Client: The target is the bacterial flagellar secretion chaperone FliS.

Target sequence: MNSAMEYRRVEINTSDKVRIVSLLYDGAISFMRMALQGIEDGDIVSKGLYIGKATSIVGELSSSLDMETGGEISPNLKRLYDFILDRLFHANMRNDRDAMDVAIKVLDVLRDAWKDIEKNQHCRPAVEGRPLGMGVRV

Starting nanobody, numbered sequentially along the chain: EVQLVESGGGLVQAGGSLRLSCAASGSILFIIISRWYRQAPGKQRELVASIDRGGSTSYVDSVKGRFTISRDNAENTLYLQMNSLKPEDTAVYYCWDLYFGGRLLSYWGQGTQVTVSS

In silico complex, binder last:
Amino acid sequence: MNSAMEYRRVEINTSDKVRIVSLLYDGAISFMRMALQGIEDGDIVSKGLYIGKATSIVGELSSSLDMETGGEISPNLKRLYDFILDRLFHANMRNDRDAMDVAIKVLDVLRDAWKDIEKNQHCRPAVEGRPLGMGVRV
Amino acid sequence: EVQLVESGGGLVQAGGSLRLSCAASGSILFIIISRWYRQAPGKQRELVASIDRGGSTSYVDSVKGRFTISRDNAENTLYLQMNSLKPEDTAVYYCWDLYFGGRLLSYWGQGTQVTVSS
């Protein structure tokens, strides 16, 4: 009996969420780079496989995004995820390396923002109040 | 489907060493976090060690400096090197993976017995 198939929502404590999001970004970027290699090599099977995996991760991020705090930050993150999904679709349909490069760059910027929030949780001076505008609700 | 199989348990004298392995089988895997847990008779299952995809590790205080968690990506295998074993380390050891395969899923292994005699 594999009870993990019946419990799709993993019990993740609140302190793990930022780390899990960061690890998901790492995975999605890795798959996007593998898909980009597939486009460059003319390997359509590999391209489709890795774009599919990246799309699944970004879709999970979009569906798991906490919109409960409201404000423009969470909707802005959802728009960025939708943009990435659109770029992945075009990269797949047209073997468009530029669309893939843009998707990678946007997600990489988001990953750096999450990592900055992790680092600054303890002693960030409230000089500019910028952490509130980064789209991270933690 | 993913299946986790632990091995390397057994009987060892205090001060000895064991190396546990946890082999993942199944489809293509994207592992996010891997952990070892243990459950001694009559006690609740406790976290022993954790390693994430980036290589960051953590340990429960009682095993720090004695146990080392590691992952061999080429072999798709999780390890727990257990040195300077004590009778208090006697437990069934379980591996646990959090992975992504379309959604977040977790799997438990069946467990391997570790018995440390004095």

Consultant: All structures and binding effects here come from computer modelling, not measurement.

Client: Do phenylalanines in place of the nanobody's Trp96 and Leu104 compromise recognition of the target?

Consultant: Yes, predicted recognition is compromised. In CDR3, Trp96 has no steady contact, while Leu104 grazes target residues including Val10, Leu24 and Glu60. The variant cannot be placed reliably, so its contacts offer no explanation. The starting design remains the incumbent.

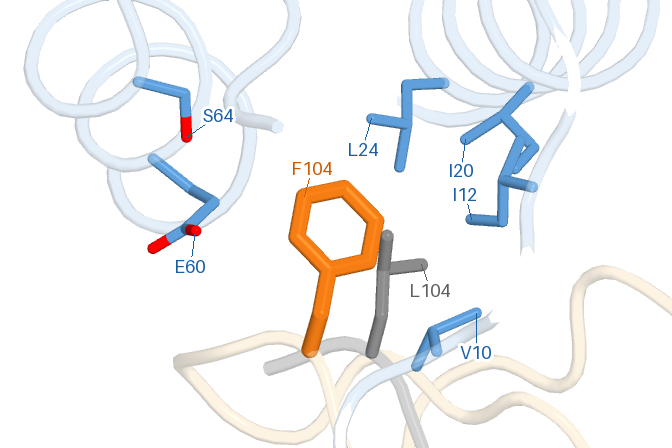
Phenylalanine in place of Leu104 near target Val10, Leu24 and Glu60, with the old side chain gray, the new one orange and target residues blue. Only one of the repeated predictions is pictured each time, with dashes for its possible hydrogen bonds; the text follows the consensus of the predictions, so the two can differ.

Client: Classify the effect on binding of leucine in place of Ile28, valine in place of Ile33, asparagine in place of Asp52 and phenylalanine in place of Leu104.

Consultant: Predicted binding decreases. In the incumbent, Ile28 has no steady contact, Ile33 in CDR1 rests against target Ile20 and Leu23, and Asp52 in CDR2 also meets Leu23. The variant's placement is uncertain. Shortening Ile33 may loosen that hydrophobic contact, but no mutation is isolated.

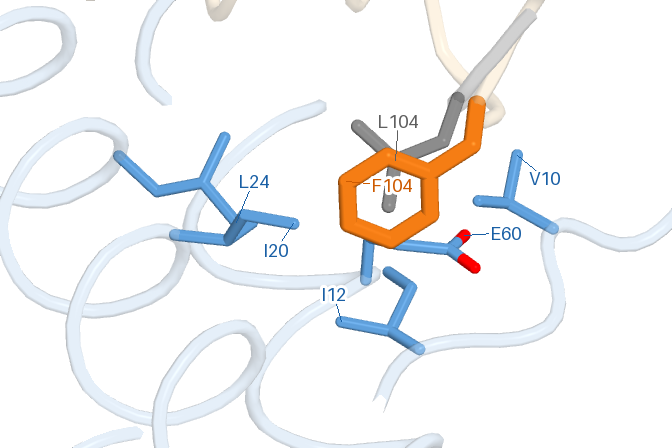
Phenylalanine in place of Leu104, with target Val10, Ile12, Ile20, Leu24 and Glu60.

Client: How does valine in place of Leu29 compare with the incumbent in affinity?

Consultant: Predicted affinity matches it closely. Leu29 in CDR1 has no steady partner on the target, so trimming it plausibly costs little, though the valine's own contacts are unresolved. The incumbent stays.

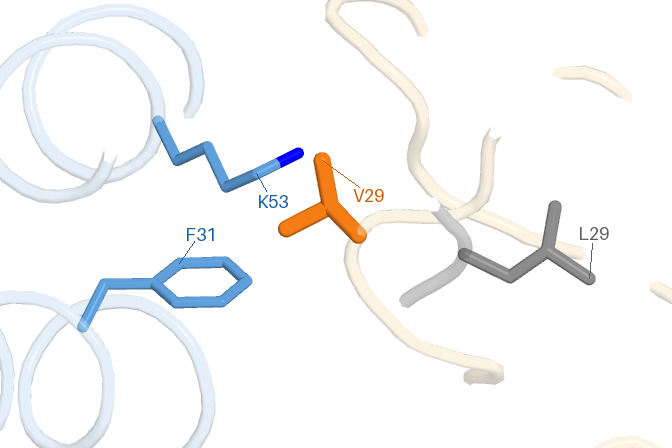
Valine in place of Leu29, overlaid on the earlier design's pose, near target Phe31 and Lys53.

Client: Does phenylalanine in place of Leu98 compromise recognition?

Consultant: No, predicted recognition is essentially unaffected. Leu98 in CDR3 lies against target Val10 and Ile20. Phenylalanine keeps the hydrophobic character that suits them, which may explain the tolerance, but the model gives no dependable arrangement. The mutation is not kept.

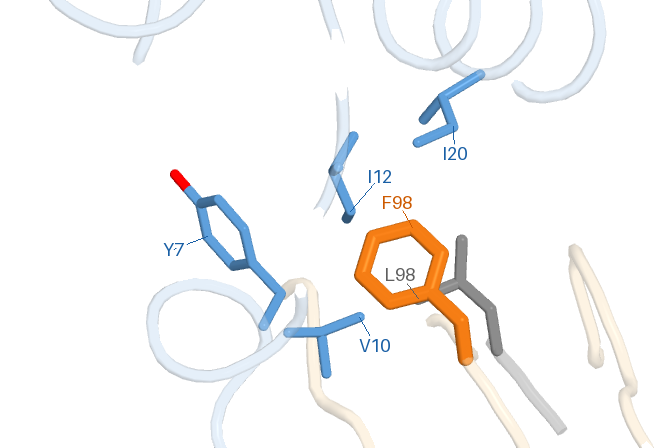
Phenylalanine in place of Leu98, with target Tyr7, Val10, Ile12 and Ile20.

Client: Classify the effect of phenylalanine in place of Tyr107.

Consultant: Binding is about unchanged in the prediction. This CDR3 tyrosine only brushes target Ala4 and Met5. The new contacts are uncertain, but the hydroxyl appears dispensable. Tyr107 stays.

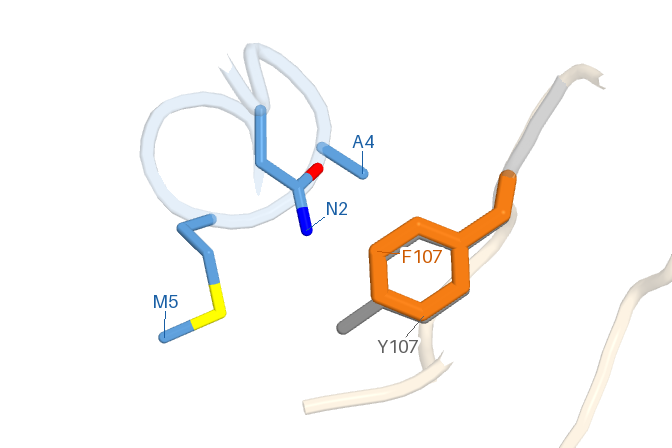
Phenylalanine in place of Tyr107, overlaid on the earlier design's pose, beside target Ala4 and Met5.

Client: How does leucine in place of Phe30 compare?

Consultant: Its computed affinity is close to the incumbent's. Both side chains sit in CDR1 against target Gly27 and Phe31, so an aromatic ring seems unnecessary there. The nanobody shifts and its Leu29 reaches target Lys53, with no clear net benefit. The incumbent is retained.

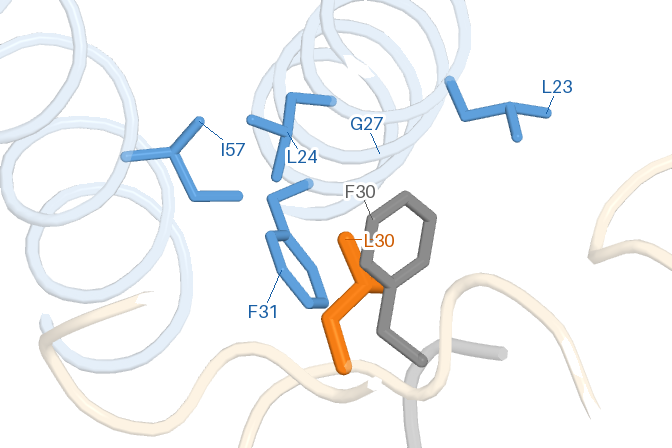
Leucine in place of Phe30, with target Leu24, Gly27, Phe31 and Ile57.

Client: Do isoleucine in place of Phe30 and arginine in place of Phe100 compromise recognition?

Consultant: Yes, the model predicts poorer recognition. Phe30 covers target Gly27 and Phe31, and Phe100 in CDR3 lies across target Ser56, Ile57 and Glu60. Arginine could in principle pair with that glutamate, but no reliable complex emerges. A charge beside target Ile57 may be unwelcome, or the branched isoleucine may fit poorly at 30.

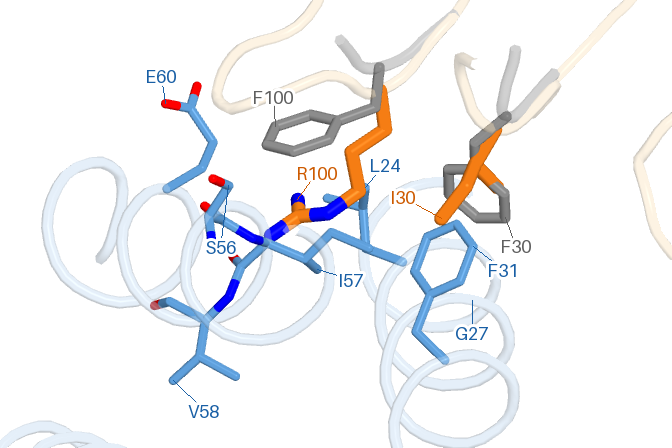
Arginine in place of Phe100 and isoleucine in place of Phe30, overlaid on the earlier design's pose, near target Phe31, Ile57 and Glu60.

Client: Classify phenylalanine in place of Leu98 together with asparagine in place of Phe100.

Consultant: Expected binding is decreased. The mutation at 98 is neutral alone, so suspicion falls on the asparagine. The new geometry is unsettled, but a small polar amide is probably a poor substitute for the ring covering target Ile57.

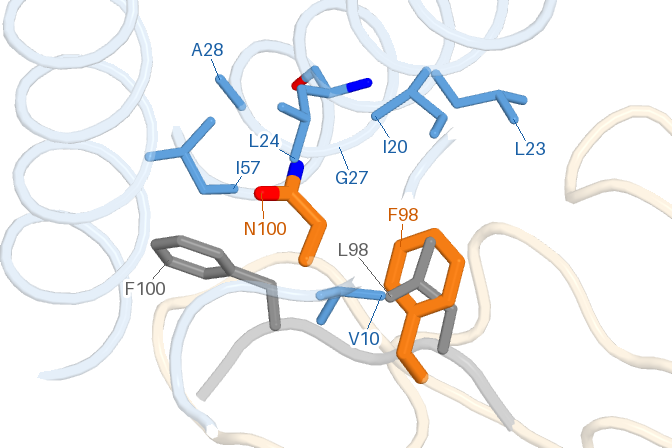
Asparagine in place of Phe100 and phenylalanine in place of Leu98, overlaid on the earlier design's pose, near target Val10, Ile20 and Ile57.

Client: How do glycine in place of Asp52 and glutamate in place of Tyr107 compare with the incumbent?

Consultant: The variant falls short in predicted affinity. Glycine removes the side chain touching target Leu23, while glutamate puts a charge where a ring skims target Ala4 and Met5. Either could matter, and the model is too unsure of the complex to tell.

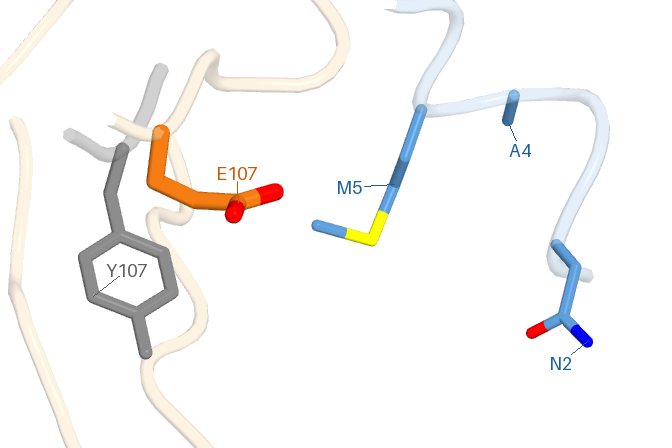
Glutamate in place of Tyr107, with target Asn2, Ala4 and Met5.

Client: Is recognition compromised by glycine in place of Phe100, phenylalanine in place of Arg103, tyrosine in place of Leu105 and threonine in place of Tyr107?

Consultant: Yes, it is predicted to suffer. Of these CDR3 residues, only Phe100 makes firm contact. Arg103 grazes target Glu60, and Leu105 and Tyr107 skim the target's N-terminal stretch. Losing the ring at 100 is a plausible cause, though it is not isolated and the variant has no settled placement. The starting design is still the incumbent.

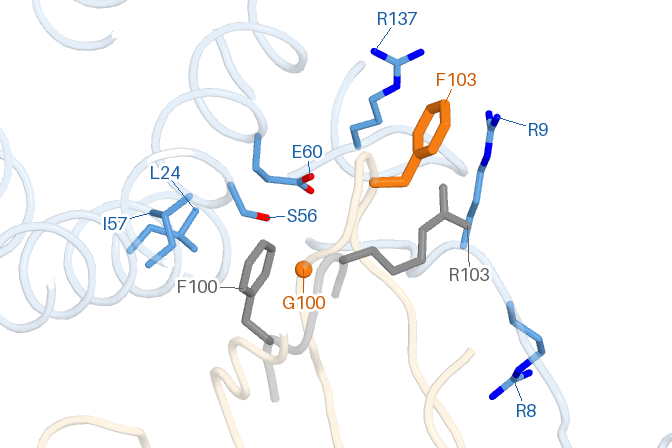
Glycine in place of Phe100 and phenylalanine in place of Arg103, near target Arg8, Ser56, Ile57 and Glu60.

Client: Classify the effect of valine in place of Ile32.

Consultant: Predicted binding increases. This CDR1 position keeps its contact with target Leu23 despite being a carbon smaller, and the nanobody's Leu98 gains a contact with target Ile12. The shorter side chain may let the surfaces settle together better. The Val32 variant becomes the incumbent.

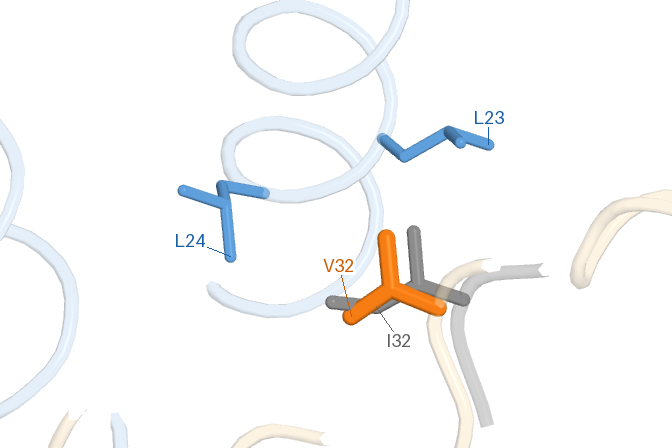
Valine in place of Ile32, with target Leu23 and Leu24.

Client: How do valine in place of Ile33 and proline in place of Gly102 compare?

Consultant: Modelled affinity is below the incumbent's. Ile33 meets target Ile20 and Leu23, while Gly102 in CDR3 lightly touches target Ser56 and Glu60. Valine could reduce hydrophobic contact and proline could distort the loop, but no trustworthy structure separates these possibilities. Neither is kept.

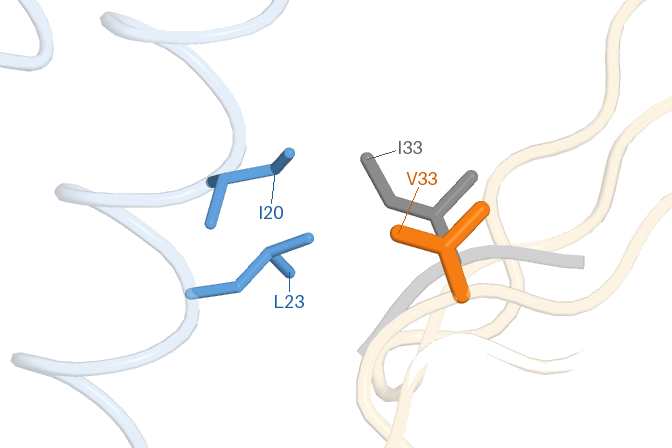
Valine in place of Ile33, with target Ile20 and Leu23.

Client: Does asparagine in place of Gly54 compromise recognition?

Consultant: No, predicted recognition improves. The CDR2 glycine only grazes target Leu23, whereas asparagine hydrogen-bonds to target Asp26. An amide is a natural donor for a carboxylate, and this bond probably outweighs the loss of the contact between the nanobody's Leu98 and target Ile12. The incumbent now carries Val32 and Asn54.

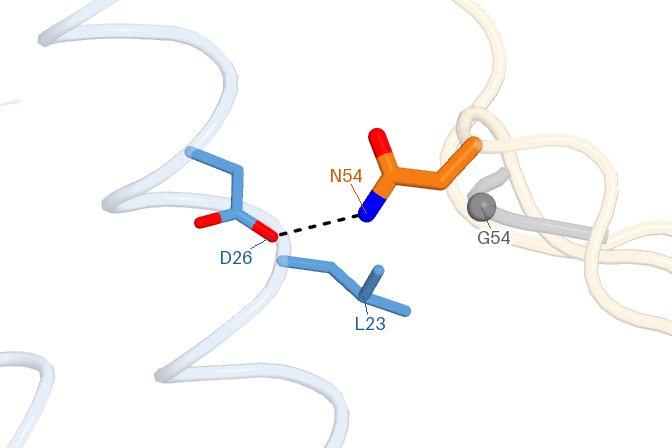
Asparagine in place of Gly54, with target Leu23 and Asp26.

Client: Classify the effect of leucine in place of Phe100.

Consultant: Computed binding is decreased. In the incumbent, the ring spans target Leu24, Ser56, Ile57 and Glu60. Leucine keeps Ile57 and Glu60 but lets go of the others, so reduced coverage probably costs it in this setting. The incumbent stands.

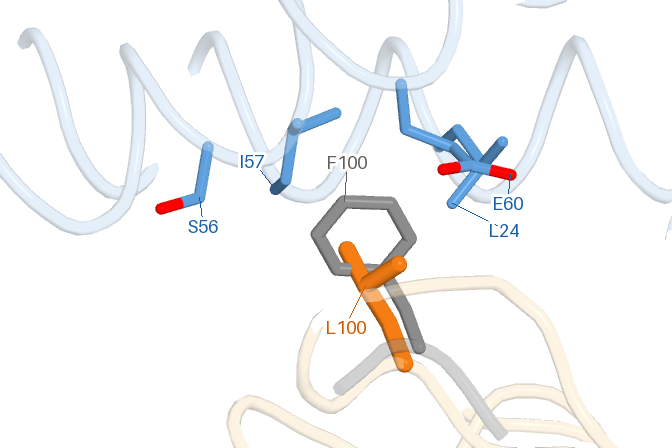
Leucine in place of Phe100, with target Leu24, Ser56, Ile57 and Glu60.

Client: How does a variant compare that has valine in place of Leu29, leucine in place of Phe30, aspartate in place of the nanobody's Ser56 and leucine in place of Phe100?

Consultant: It outperforms the incumbent in predicted affinity, and all four mutations carry forward. Val29 sits against target Lys53 and Ser56, where leucine only brushed Lys53. Leu30 keeps target Phe31 and trades Leu24 and Ile57 for Gly27, which the nanobody's Arg53 now also reaches. Leu100 again holds only target Ile57 and Glu60, and position 56 in CDR2 has no steady contact before or after.

Individually, on earlier designs, the mutations at 29 and 30 are neutral and that at 100 is unfavorable. The smaller side chains may fit better together, or the aspartate may help indirectly; none can take the credit alone.

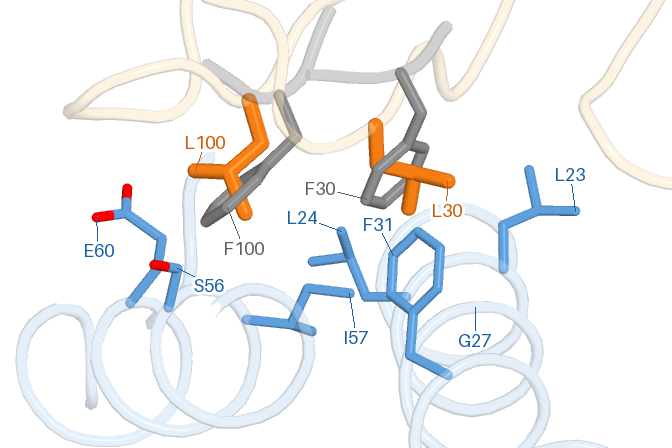
Leucines in place of Phe30 and Phe100, with target Gly27, Phe31, Ile57 and Glu60.

Client: Is recognition compromised by tyrosine in place of Val29, glutamine in place of Ile33, threonine in place of Leu98 and glycine in place of Leu100?

Consultant: Yes, severely, according to the prediction. Val29's site by target Lys53 and Ser56 receives a bulky ring, while the hydrophobic partners of target Leu23, Ile20 and Ile57 become polar or disappear. No credible complex remains to inspect, but disturbing so much nonpolar contact at once is the likely cause. The incumbent stays.

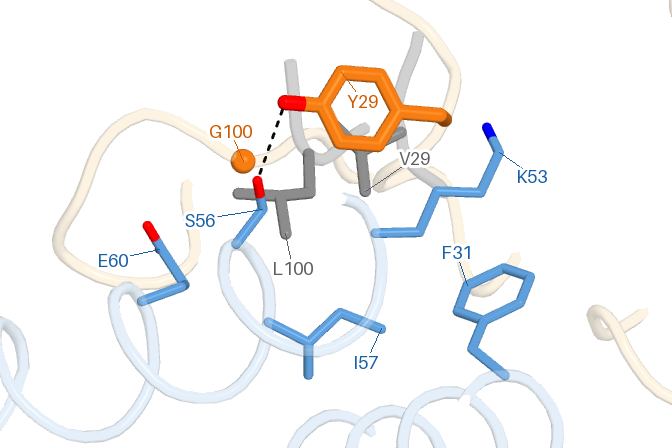
Tyrosine in place of Val29 and glycine in place of Leu100, near target Lys53, Ser56, Ile57 and Glu60.

Client: Classify methionine in place of Leu30, phenylalanine in place of Asp52, threonine in place of Leu98 and isoleucine in place of Leu100.

Consultant: Predicted binding decreases. Met30 adds contacts with target Leu24 and Ile57, but Phe52 can only lean on target Arg19, with which Asp52 forms a salt bridge. Thr98 has just a faint hold on target Ile20, and Ile100 exchanges target Ile57 for Leu24. Neighbors rearrange too, with the nanobody's Ile33 and Arg53 leaving target Leu23. The lost charge pair and weaker hydrophobic contact at 98 may outweigh the gains. None is kept.

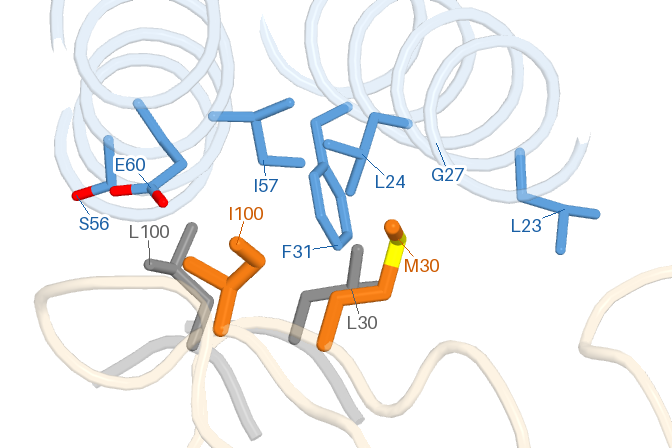
Methionine in place of Leu30 and isoleucine in place of Leu100, with target Leu24, Phe31, Ile57 and Glu60.

Client: How do methionine in place of the nanobody's Arg53 and isoleucine in place of Tyr99 compare with the incumbent?

Consultant: The variant comes out ahead in predicted affinity and takes over. Met53 in CDR2 keeps arginine's contacts with target Leu23 and Asp26 but loses Gly27. An uncharged chain may suit the spot beside that leucine, near the target's positive Arg19. Position 99 in CDR3 has no steady contact either way, so the contacts do not settle which mutation helps.

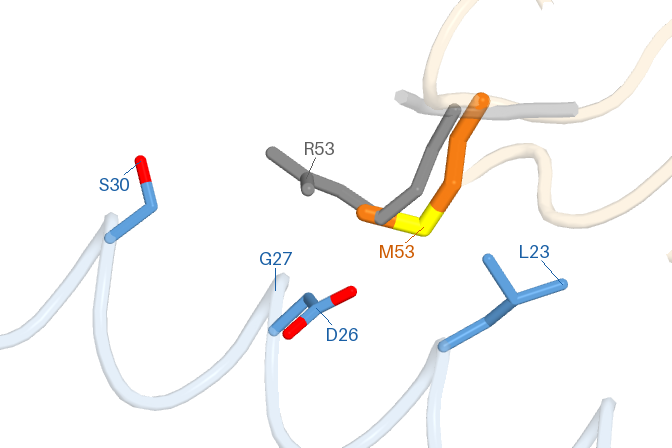
Methionine in place of Arg53, with target Leu23, Asp26 and Gly27.

Client: Which design is best overall, and what does this target want?

Consultant: That last variant, predicted to bind far better than the start, with a confidently modelled interface. It carries Val29, Leu30, Val32, Met53, Asn54, Asp56, Ile99 and Leu100.

Final sequence: EVQLVESGGGLVQAGGSLRLSCAASGSIVLIVISRWYRQAPGKQRELVASIDMNGDTSYVDSVKGRFTISRDNAENTLYLQMNSLKPEDTAVYYCWDLILGGRLLSYWGQGTQVTVSS

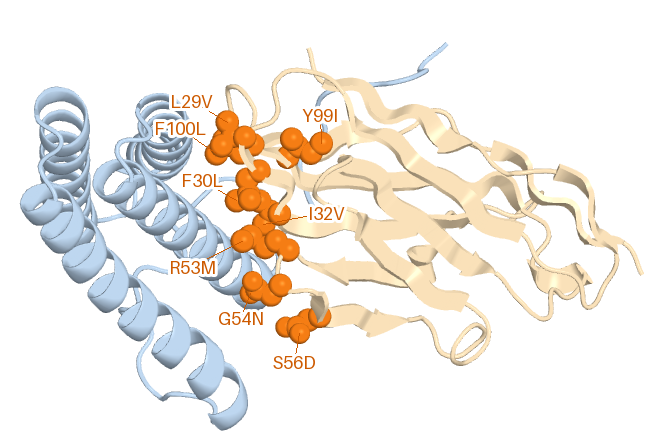
The final complex, with the target pale blue, the nanobody pale orange and side chains that differ from the start as orange spheres.

Consultant: The predictions favor hydrophobic coverage of the target's helices. The nanobody's Val32, Ile33 and Met53 gather around target Leu23, Ile33 and Leu98 meet Ile20, Leu30 meets Phe31, and Leu100 covers Ile57. Bigger is not always better: valine beats isoleucine at 32. Leucine at 100, though, loses to phenylalanine as a lone mutation and succeeds only in a combination that includes Val29, Leu30 and Asp56.

Around this core, the predictions favor complementary polar groups. In the final model, the nanobody's Asn54 hydrogen-bonds to target Asp26, Asp52 and Asp56 form salt bridges with Arg19, and Arg103 pairs with Glu60. Of these, only Asn54 has its benefit isolated. The end of CDR3 and the adjoining framework also touch target Ala4, Tyr7 and Arg8.

The predictions discourage glycine or polar residues at nanobody position 100, smaller or polar residues at 33 and 98, and giving up Asp52, although those warnings all rest on variants with several mutations.